# Sequence variants of a minibinder against a bacterial hydroxyacylglutathione hydrolase

The site on hydroxyacylglutathione hydrolase from Bradyrhizobium sp. posed a problem of mixed chemistry. Its strands and neighbouring helices carried aliphatic side chains interspersed with acidic and basic ones, so a binder had to cover nonpolar surface while leaving nearby charges either solvated or paired. Variants of a 92-residue minibinder were each built on the running best and compared with it. All structures and binding outcomes described here were computed, and none was measured.

Target sequence: MAADIRVFTCLSDNFGYLIHDPATGATASVDAPEAGPIIRQLEAAGWTLTDILITHHHHDHVGAVAELKQKYGCRVVAPHDKTTAIADVDLRVGHGDVIKVGELLARVLETPGHTLDHVSYVFDADKAVFAADTLFSVGCGRVFEGTYPMMWDSLLKLRALPDDFRLYCGHEYTASNVKFALTVDGDNEALKARAAEVTRLRAANESTIPSLLGDEKQTNVFLRADDPAVAIKLRMKGATAEQVFGELRERKNKS

Starting binder sequence: RRFRIRLDDGPLLDEIDDEEDENDTDEEKIEKELRRVRKAEKEVLKAVKEENGVRKAKGKEEYTEEQVKQLVLIIKAAIADAEARRRAKRRR

Co-folded model of the target and the binder:
């Protein structure tokens, strides 16, 4: 039985996620930004909460952990602490670990850069990746705690996943990301098509997520830093992928 | 280098040491990858059998056949992903 994944808004621009195993009734929240929306989604579906899967320590990803754990008695899965402690954790995970949500299995990828503790959850059988603040649609996270080479390596881990996977990211930043991407890669027909789609979705107050990872590989310049065509567009012919990635991230930061 | 395989809070089921000979042809690399997958499958199945024996003795829930199948698929995906990452870095 395929997983049932629900996508909704938490706070001003966080995505909230529930992933539910119909075979067992187990349900995980991927991150816990805000208790109210999560509780409403669970109640509307007739689900309980059995797990919280934390991607990183930032407050807008852990803010509701204590409240949800108190209400549901759920297990909290989180990465090992690096710079900031995550409270209320029952299971610490690192690269290569596999966890279960009922009969669903997720493998853990360490994807540091945005923060040092950052992990992504990959549900291979469900063709879903929860990448939080490492990879957005048409963008990537800011590098707060890591380095540009570190973030590029993490993005390569996500790019290695098959094209038919769906991306579930941390924030509804796609319109802003597209605006930037067009300043660098404006003659890319796939990007122009995505830009039109994003405009339509946002005008209708509809989510730009999930997106296909195969489409992201064609449209997201932060996944294409090793493409010579991107280096040439930046006037960086011959630069390393890490240098090109860093320049893209620097330009986006200033835009 | 080691793929460390642990399901939930269970014990370490396997470690896979991934060595690549840079002189191999593309065909030889594919054959070595297939052997690594087969080896990893055998090692995981053995470790699960041993752990299920321990779990049964302690009255704990055993890993199901479906969970084992999905774990094997995850191992195959992880090996393929690692090779794809390695190829992407070399094109630089």
């Amino acid at each position: 039985m395929a997983a049932d994944i629900r996508v909704f808004t938490c706070l001003s621009d966080n995505f909230g996620y529930l992933i539910h195993d119909p075979a067992t009734g187990a349900t995980a929240s991927v991150d816990a930004p805000e208790a109210g929306p999560i509780i409403r989604q669970l109640e509307a579906a007739g689900w309980t909460l059995t797990d919280i899967l934390i991607t990183h320590h930032h407050h807008d990803h852990v803010g509701a952990v204590a409240e949800l754990k108190q209400k549901y008695g759920c297990r909290v899965v989180a990465p090992h602490d690096k710079t900031t402690a995550i409270a209320d954790v029952d299971l610490r995970v690192g690269h290569g670990d596999v966890i279960k949500v009922g009969e669903l299995l997720a493998r853990v990828l360490e994807t540091p850069g945005h923060t040092l503790d950052h992990v992504s959850y990959v549900f291979d059988a469900d063709k879903a990746v929860f990448a939080a603040d490492t990879l957005f649609s048409v963008g990537c996270g800011r590098v707060f705690e890591g380095t540009y080479p570190m973030m590029w390596d993490s993005l390569l881990k996500l790019r290695a996943l098959p094209d038919d996977f769906r991306l579930y990211c941390g924030h509804e930043y796609t319109a802003s990301n597209v605006k930037f991407a067009l300043t660098v890669d404006g003659d890319n027909e796939a990007l122009k098509a995505r830009a039109a789609e994003v405009t339509r979705l946002r005008a209708a107050n509809e989510s730009t997520i999930p997106s296909l990872l195969g489409d992201e590989k064609q449209t997201n310049v932060f996944l294409r830093a090793d493409d010579p065509a991107v280096a040439i567009k930046l006037r960086m012919k011959g630069a390393t992928a890490e240098q090109v990635f860093g320049e893209l991230r620097e330009r986006k930061n200033k835009s | 280098r080691r793929f460390r395989i642990r399901l939930d809070d269970g014990p370490l089921l396997d470690e896979i040491d991934d060595e690549e000979d840079e002189n191999d042809t593309d065909e030889e690399k594919i054959e070595k990858e297939l052997r690594r997958v087969r080896k990893a499958e055998k090692e995981v199945l053995k470790a699960v059998k041993e752990e299920n024996g321990v779990r049964k003795a302690k009255g704990k829930e055993e890993y199901t056949e479906e969970q084992v199948k999905q774990l094997v698929l995850i191992i195959k995906a992880a090996i393929a992903d690692a090779e794809a990452r390695r190829r992407a870095k070399r094109r630089r």

In the starting model, binder R6 in strand 1 and D8 in the following loop made backbone hydrogen bonds with target V98. Binder helix 2 lay across the site, with I74 against target V98, L105, R107 and D124. Further along that helix, D81 formed a salt bridge with target R107, while R85 and K89 both paired with target D153.

(1) The predicted effect of R2E with D26E was to weaken binding greatly. Neither binder R2, in a loop, nor D26, in helix 1, had made a steady target contact, yet the variant could not be placed reliably on the target. The contacts did not explain the loss, and the starting design remained the running best.

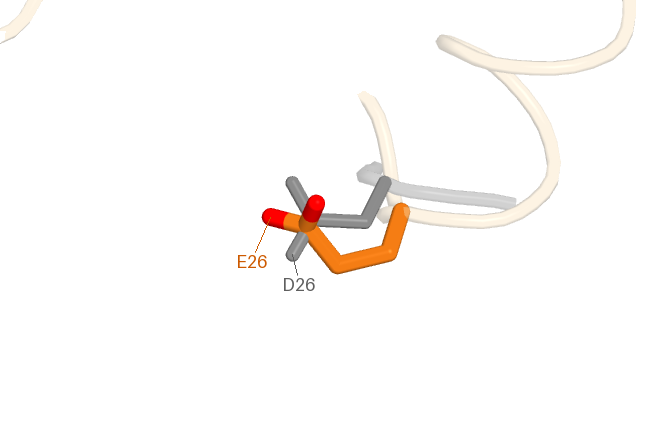
D26E, with the variant laid onto the earlier pose and no target residue near enough to draw; close-ups show the old side chain in gray, the new one in orange and target residues in blue. Throughout, dashed lines are the polar contacts of just the one model drawn; the discussion ignores those that don't recur across predictions.

(2) The Q67I variant's affinity was estimated to be far higher than that of the running best. In helix 2, the glutamine had only grazed target K100, G102 and L105, whereas isoleucine settled against target E103 and L105. Binder L7 also gained contact with target K100. A branched nonpolar side chain probably suited the leucine and the aliphatic part of the glutamate better than an amide did. Q67I was carried forward.

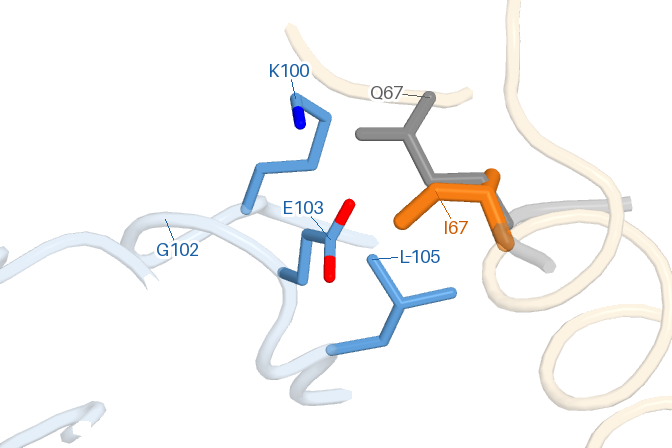
Q67I with target K100, G102, E103 and L105.

(3) Against the running best, the D81Q variant roughly tied on predicted affinity. The helix 2 salt bridge to target R107 became a hydrogen bond, contact with target A160 persisted, and the glutamine reached target L109 and the backbone of K157. These additions, with some new packing elsewhere, may have offset the lost charge pair. D81 was retained.

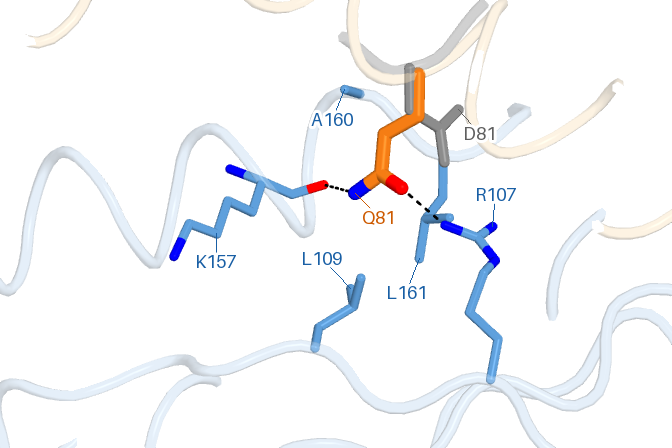
D81Q with target R107, L109, K157, A160 and L161.

(4) D8L was expected to leave binding neither stronger nor weaker. The loop aspartate had formed a salt bridge with target R75 and hydrogen bonds to the target backbone at V98 and K100. Leucine instead rested against target K100 and L105, while binder L7 lost its contact with that lysine. Polar contacts were apparently traded for nonpolar ones of similar value, and the mutation was not kept.

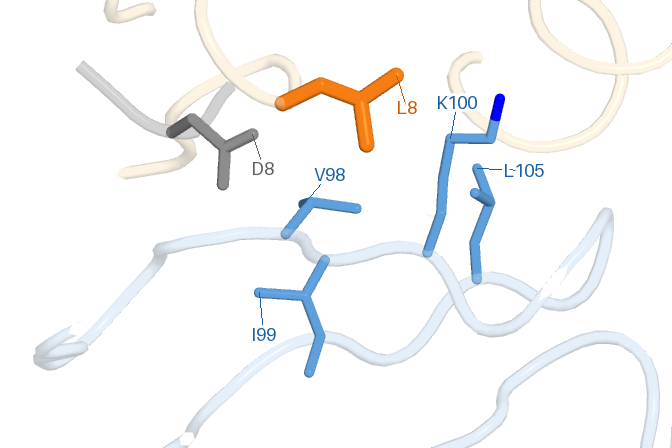
D8L with target V98, I99, K100 and L105, the old binder laid onto the new pose.

(5) For R6F, the estimated affinity was higher than that of the running best. This strand 1 position gave up a salt bridge with target D97, laid its new ring against target L91, D97 and I99, and kept its backbone bond to V98. Binder R4 and I5 gained contacts along the same target strand, while L7 and D8 lost theirs with target V98, and D8 its pairing with target R75. Both the covered nonpolar patch and the altered strand pairing may have contributed. R6F was carried forward.

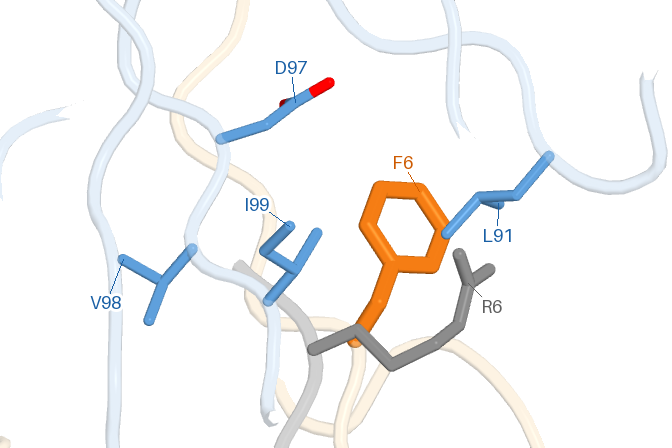
R6F with target L91, D97, V98 and I99, the old binder laid onto the new pose.

(6) The variant combining R4G and T64M lost heavily to the running best on predicted affinity. Binder R4 had contacted target D97 and paired with the V98 backbone, and binder loop residue T64 had only brushed target E103. No dependable pose emerged for the variant. Glycine may have made strand 1 too flexible, but the two mutations were not separated, and neither was kept.

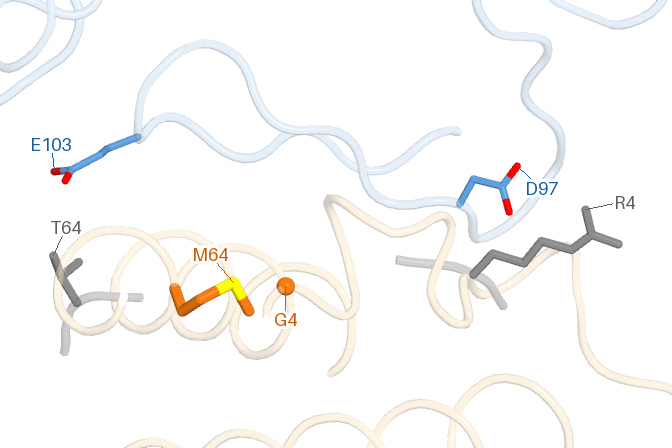
R4G and T64M with target D97 and E103, the variant laid onto the earlier pose.

(7) F6Y with T64S was predicted to strengthen binding. Tyrosine preserved the ring's contacts with target L91, D97 and I99 and the backbone bond to V98. Serine formed a hydrogen bond to target E103, which threonine had scarcely reached, and binder R92 gained contact with target A241. The new hydrogen bond was a plausible contributor, although neither mutation could be credited alone. Both were carried forward.

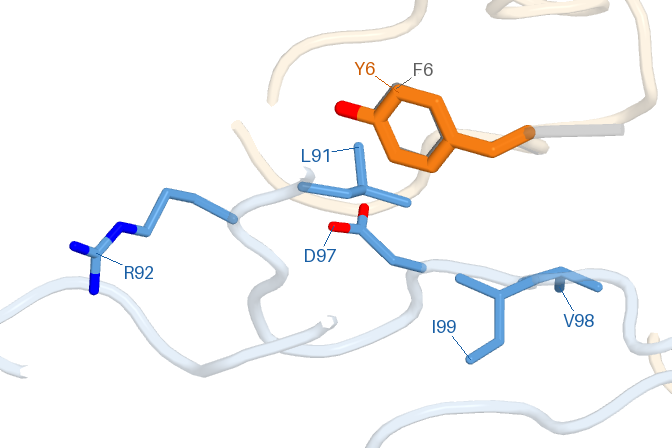
F6Y with target L91, R92, D97, V98 and I99.

(8) The K89R variant's affinity was estimated to be close to that of the running best. Near the end of helix 2, arginine kept the lysine's salt bridge to target D153 and its packing against L156, and added a salt bridge to target E242. The extra pair may have been too exposed to water to add much. K89 was retained.

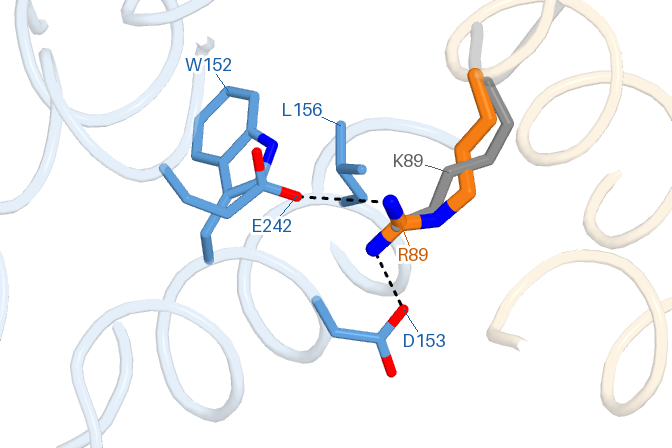
K89R with target W152, D153, L156 and E242.

(9) Against the running best, I74R lost by a wide margin on computed affinity. The helix 2 isoleucine had nestled among target V98, L105, R107 and D124, and with arginine the binder had no credible placement. A long cationic side chain was probably a poor match for a partly nonpolar patch that already held an arginine. I74 was retained.

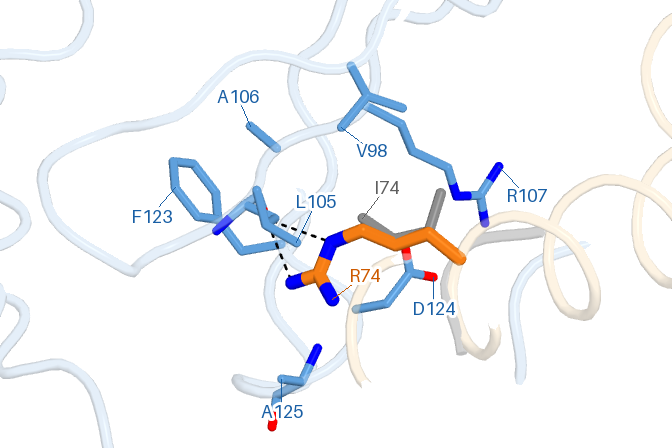
I74R with target V98, L105, R107, D124 and their neighbours.

(10) A78D was predicted to weaken binding. The helix 2 alanine had made only marginal contact with target R107, whereas aspartate packed against it and formed a salt bridge. The contacts alone did not account for the loss; possibly the bridge failed to repay the cost of desolvating a carboxylate and replacing a good helix former. A78 was retained.

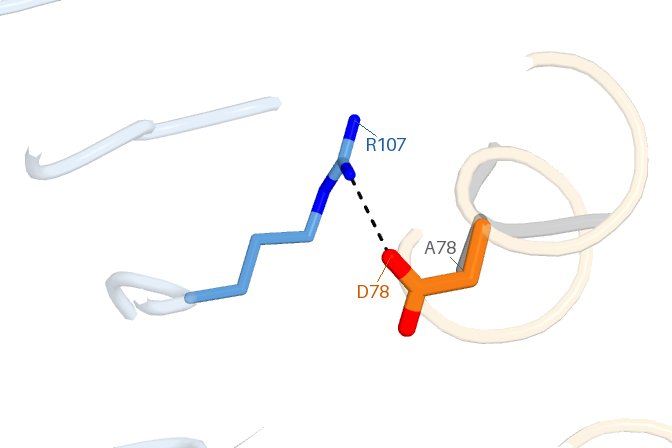
A78D with target R107.

(11) The estimated affinity of A77E was lower than that of the running best. The alanine, also in helix 2, had sat at the fringe of target R107 and D124. Glutamate pressed against target D124, bringing two negative charges together, and their repulsion was the likely cause. The mutation was dropped.

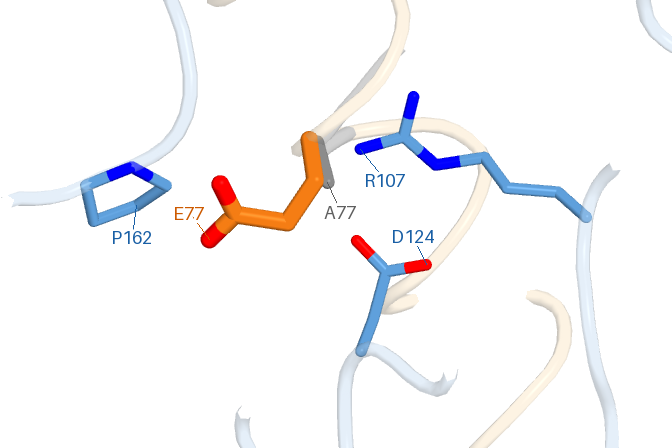
A77E with target R107, D124 and P162.

(12) The L7E variant fell far behind the running best on predicted affinity. The leucine, in the loop after strand 1, had lain against target K100. Although glutamate could in principle pair with that lysine, no reliable complex was obtained, suggesting that nonpolar bulk mattered more here than complementary charge. L7 was retained.

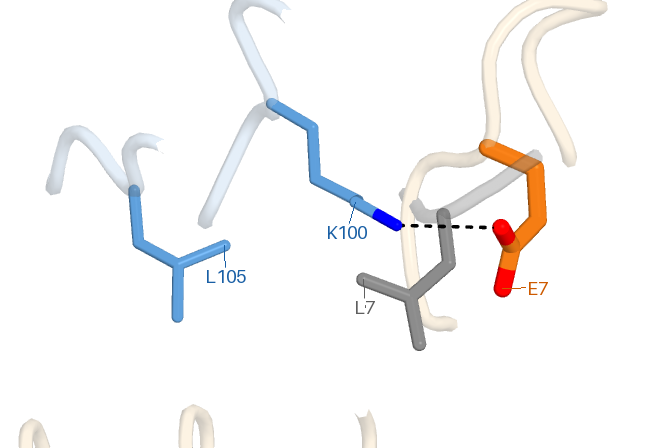
L7E with target K100 and L105.

(13) The computed effect of L7N was to weaken binding sharply. Asparagine made no lasting target contact, binder D8 lost its packing and salt bridge with target K100, and binder R4 lost a hydrogen bond to target D97. Binder E61 also approached the like charge of target E103. Since neutral and charged polar replacements both fared badly, leucine probably helped hold this segment in place. L7 again stayed.

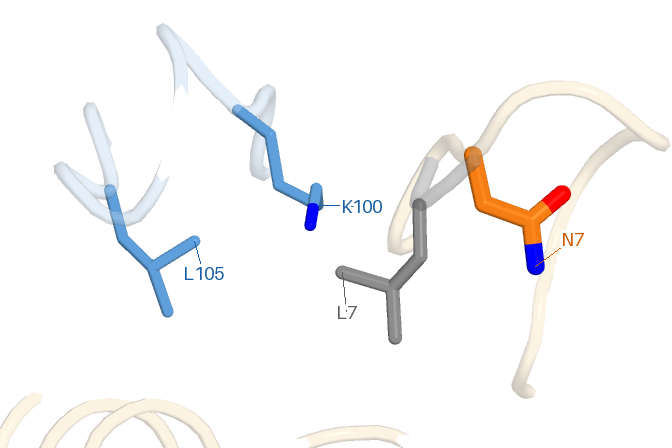
L7N with target K100 and L105.

(14) With A77L and D81L together, affinity was estimated to be lower than that of the running best. Binder L77 lay against target D124, and L81 touched target L109, K157, A160 and L161 but could not keep the salt bridge to R107. Binder R85 exchanged its contact with target A160 for a bridge to D153. Unpairing the target arginine or crowding target D124 with a nonpolar group may have outweighed the added packing. Neither mutation was kept.

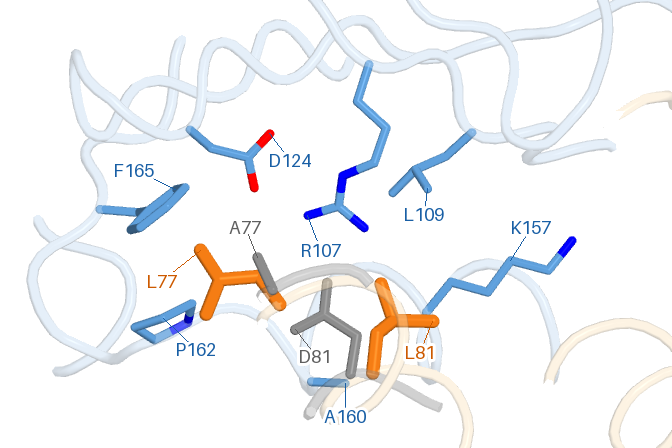
A77L and D81L with target R107, L109, D124, K157, A160 and their neighbours.

(15) Against the running best, I74R with R92Q lost heavily on modelled affinity. Binder R74 contacted target L105, R107 and D124 but not V98, while Q92, at the binder's C terminus, preserved the contact with target A241. Binder S64 and I67 both lost hold of target E103, and I67 also of K100. Given variant 9, I74R was probably sufficient to explain the result. Both mutations were discarded.

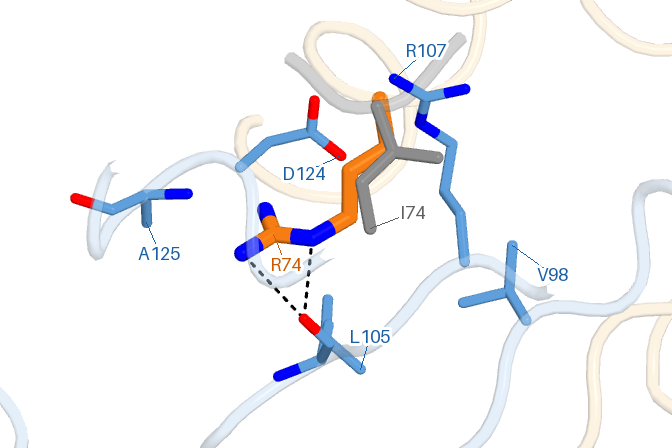
I74R with target V98, L105, R107, D124 and A125.

(16) E66Y was expected to leave binding about the same. The helix 2 glutamate had rested against target M1, whereas tyrosine hydrogen-bonded to that residue's backbone; binder R92 lost contact with target A241. One peripheral contact seemed to substitute for another, and E66 was retained.

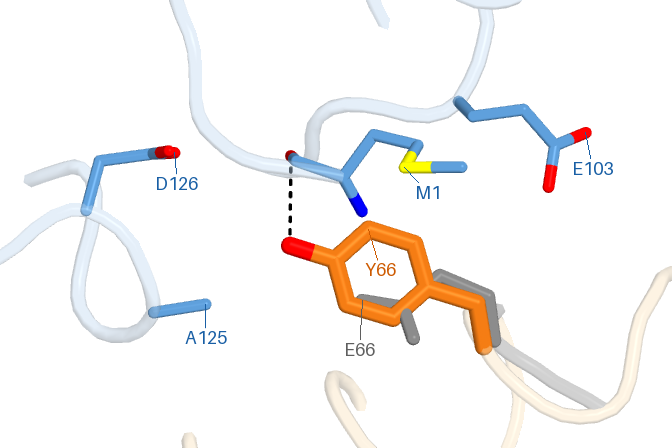
E66Y with target M1, E103, A125 and D126.

(17) The affinity of the variant combining R4E and K89L was estimated to be lower than that of the running best. Binder E4 kept the backbone hydrogen bonds but no longer packed against target D97, and L89 lost the lysine's contacts with target D153 and L156. Binder D8 released target K100, and target H95 switched partners from binder E33 to D81 and R85. Each mutation removed a positive charge beside a target aspartate, so either could have been responsible. Neither was kept.

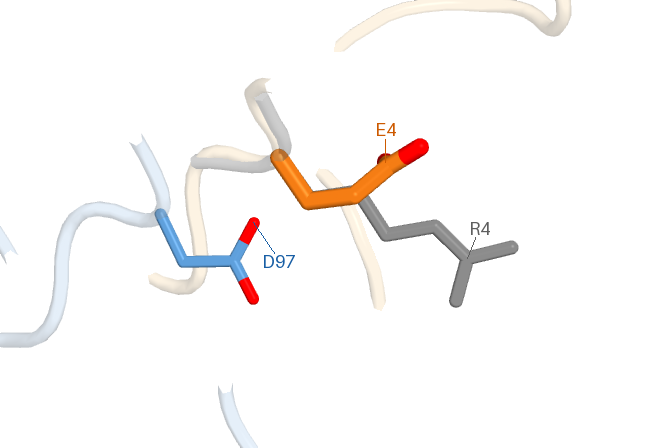
R4E with target D97.

The best design overall was variant 7, which differed from the start by R6Y, T64S and Q67I. Its predicted binding was far stronger than that of the starting design, and its interface was modelled with confidence.

Final binder sequence: RRFRIYLDDGPLLDEIDDEEDENDTDEEKIEKELRRVRKAEKEVLKAVKEENGVRKAKGKEEYSEEIVKQLVLIIKAAIADAEARRRAKRRR

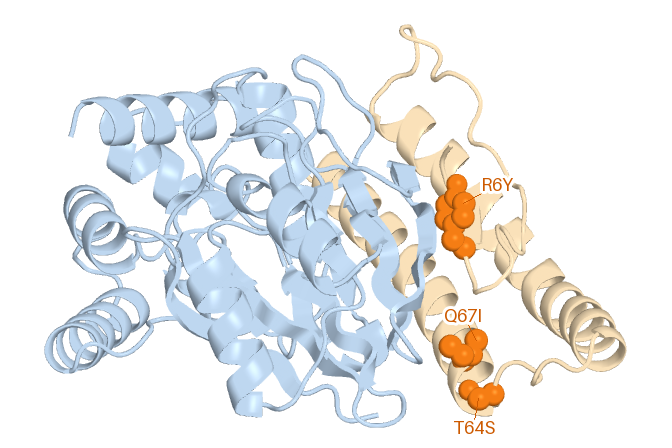
The final complex, with the target in pale blue, the binder in pale orange and the side chains that differ from the start as orange spheres.

Taken together, the predictions favored a binder that paired its strand with the backbone of target V98 and covered the adjacent nonpolar surface. This meant an aromatic ring at binder position 6 over target L91 and I99, leucine at 7 against target K100, and isoleucines at 67 and 74 around target L105. At the margins they favored serine at 64 beside target E103, tested only together with Y6, and small side chains at 77 and 78. Binder position 81 accepted aspartate or glutamine as a partner for target R107, and 89 accepted lysine or arginine opposite target D153. Arginine at 4 appeared worth keeping, although it was replaced only in double mutants, whereas 8 and 66 tolerated the changes tried. The predictions disfavored polar residues at 7, arginine at 74 and carboxylates at 77 or 78, and an added salt bridge was not in itself enough to improve a design.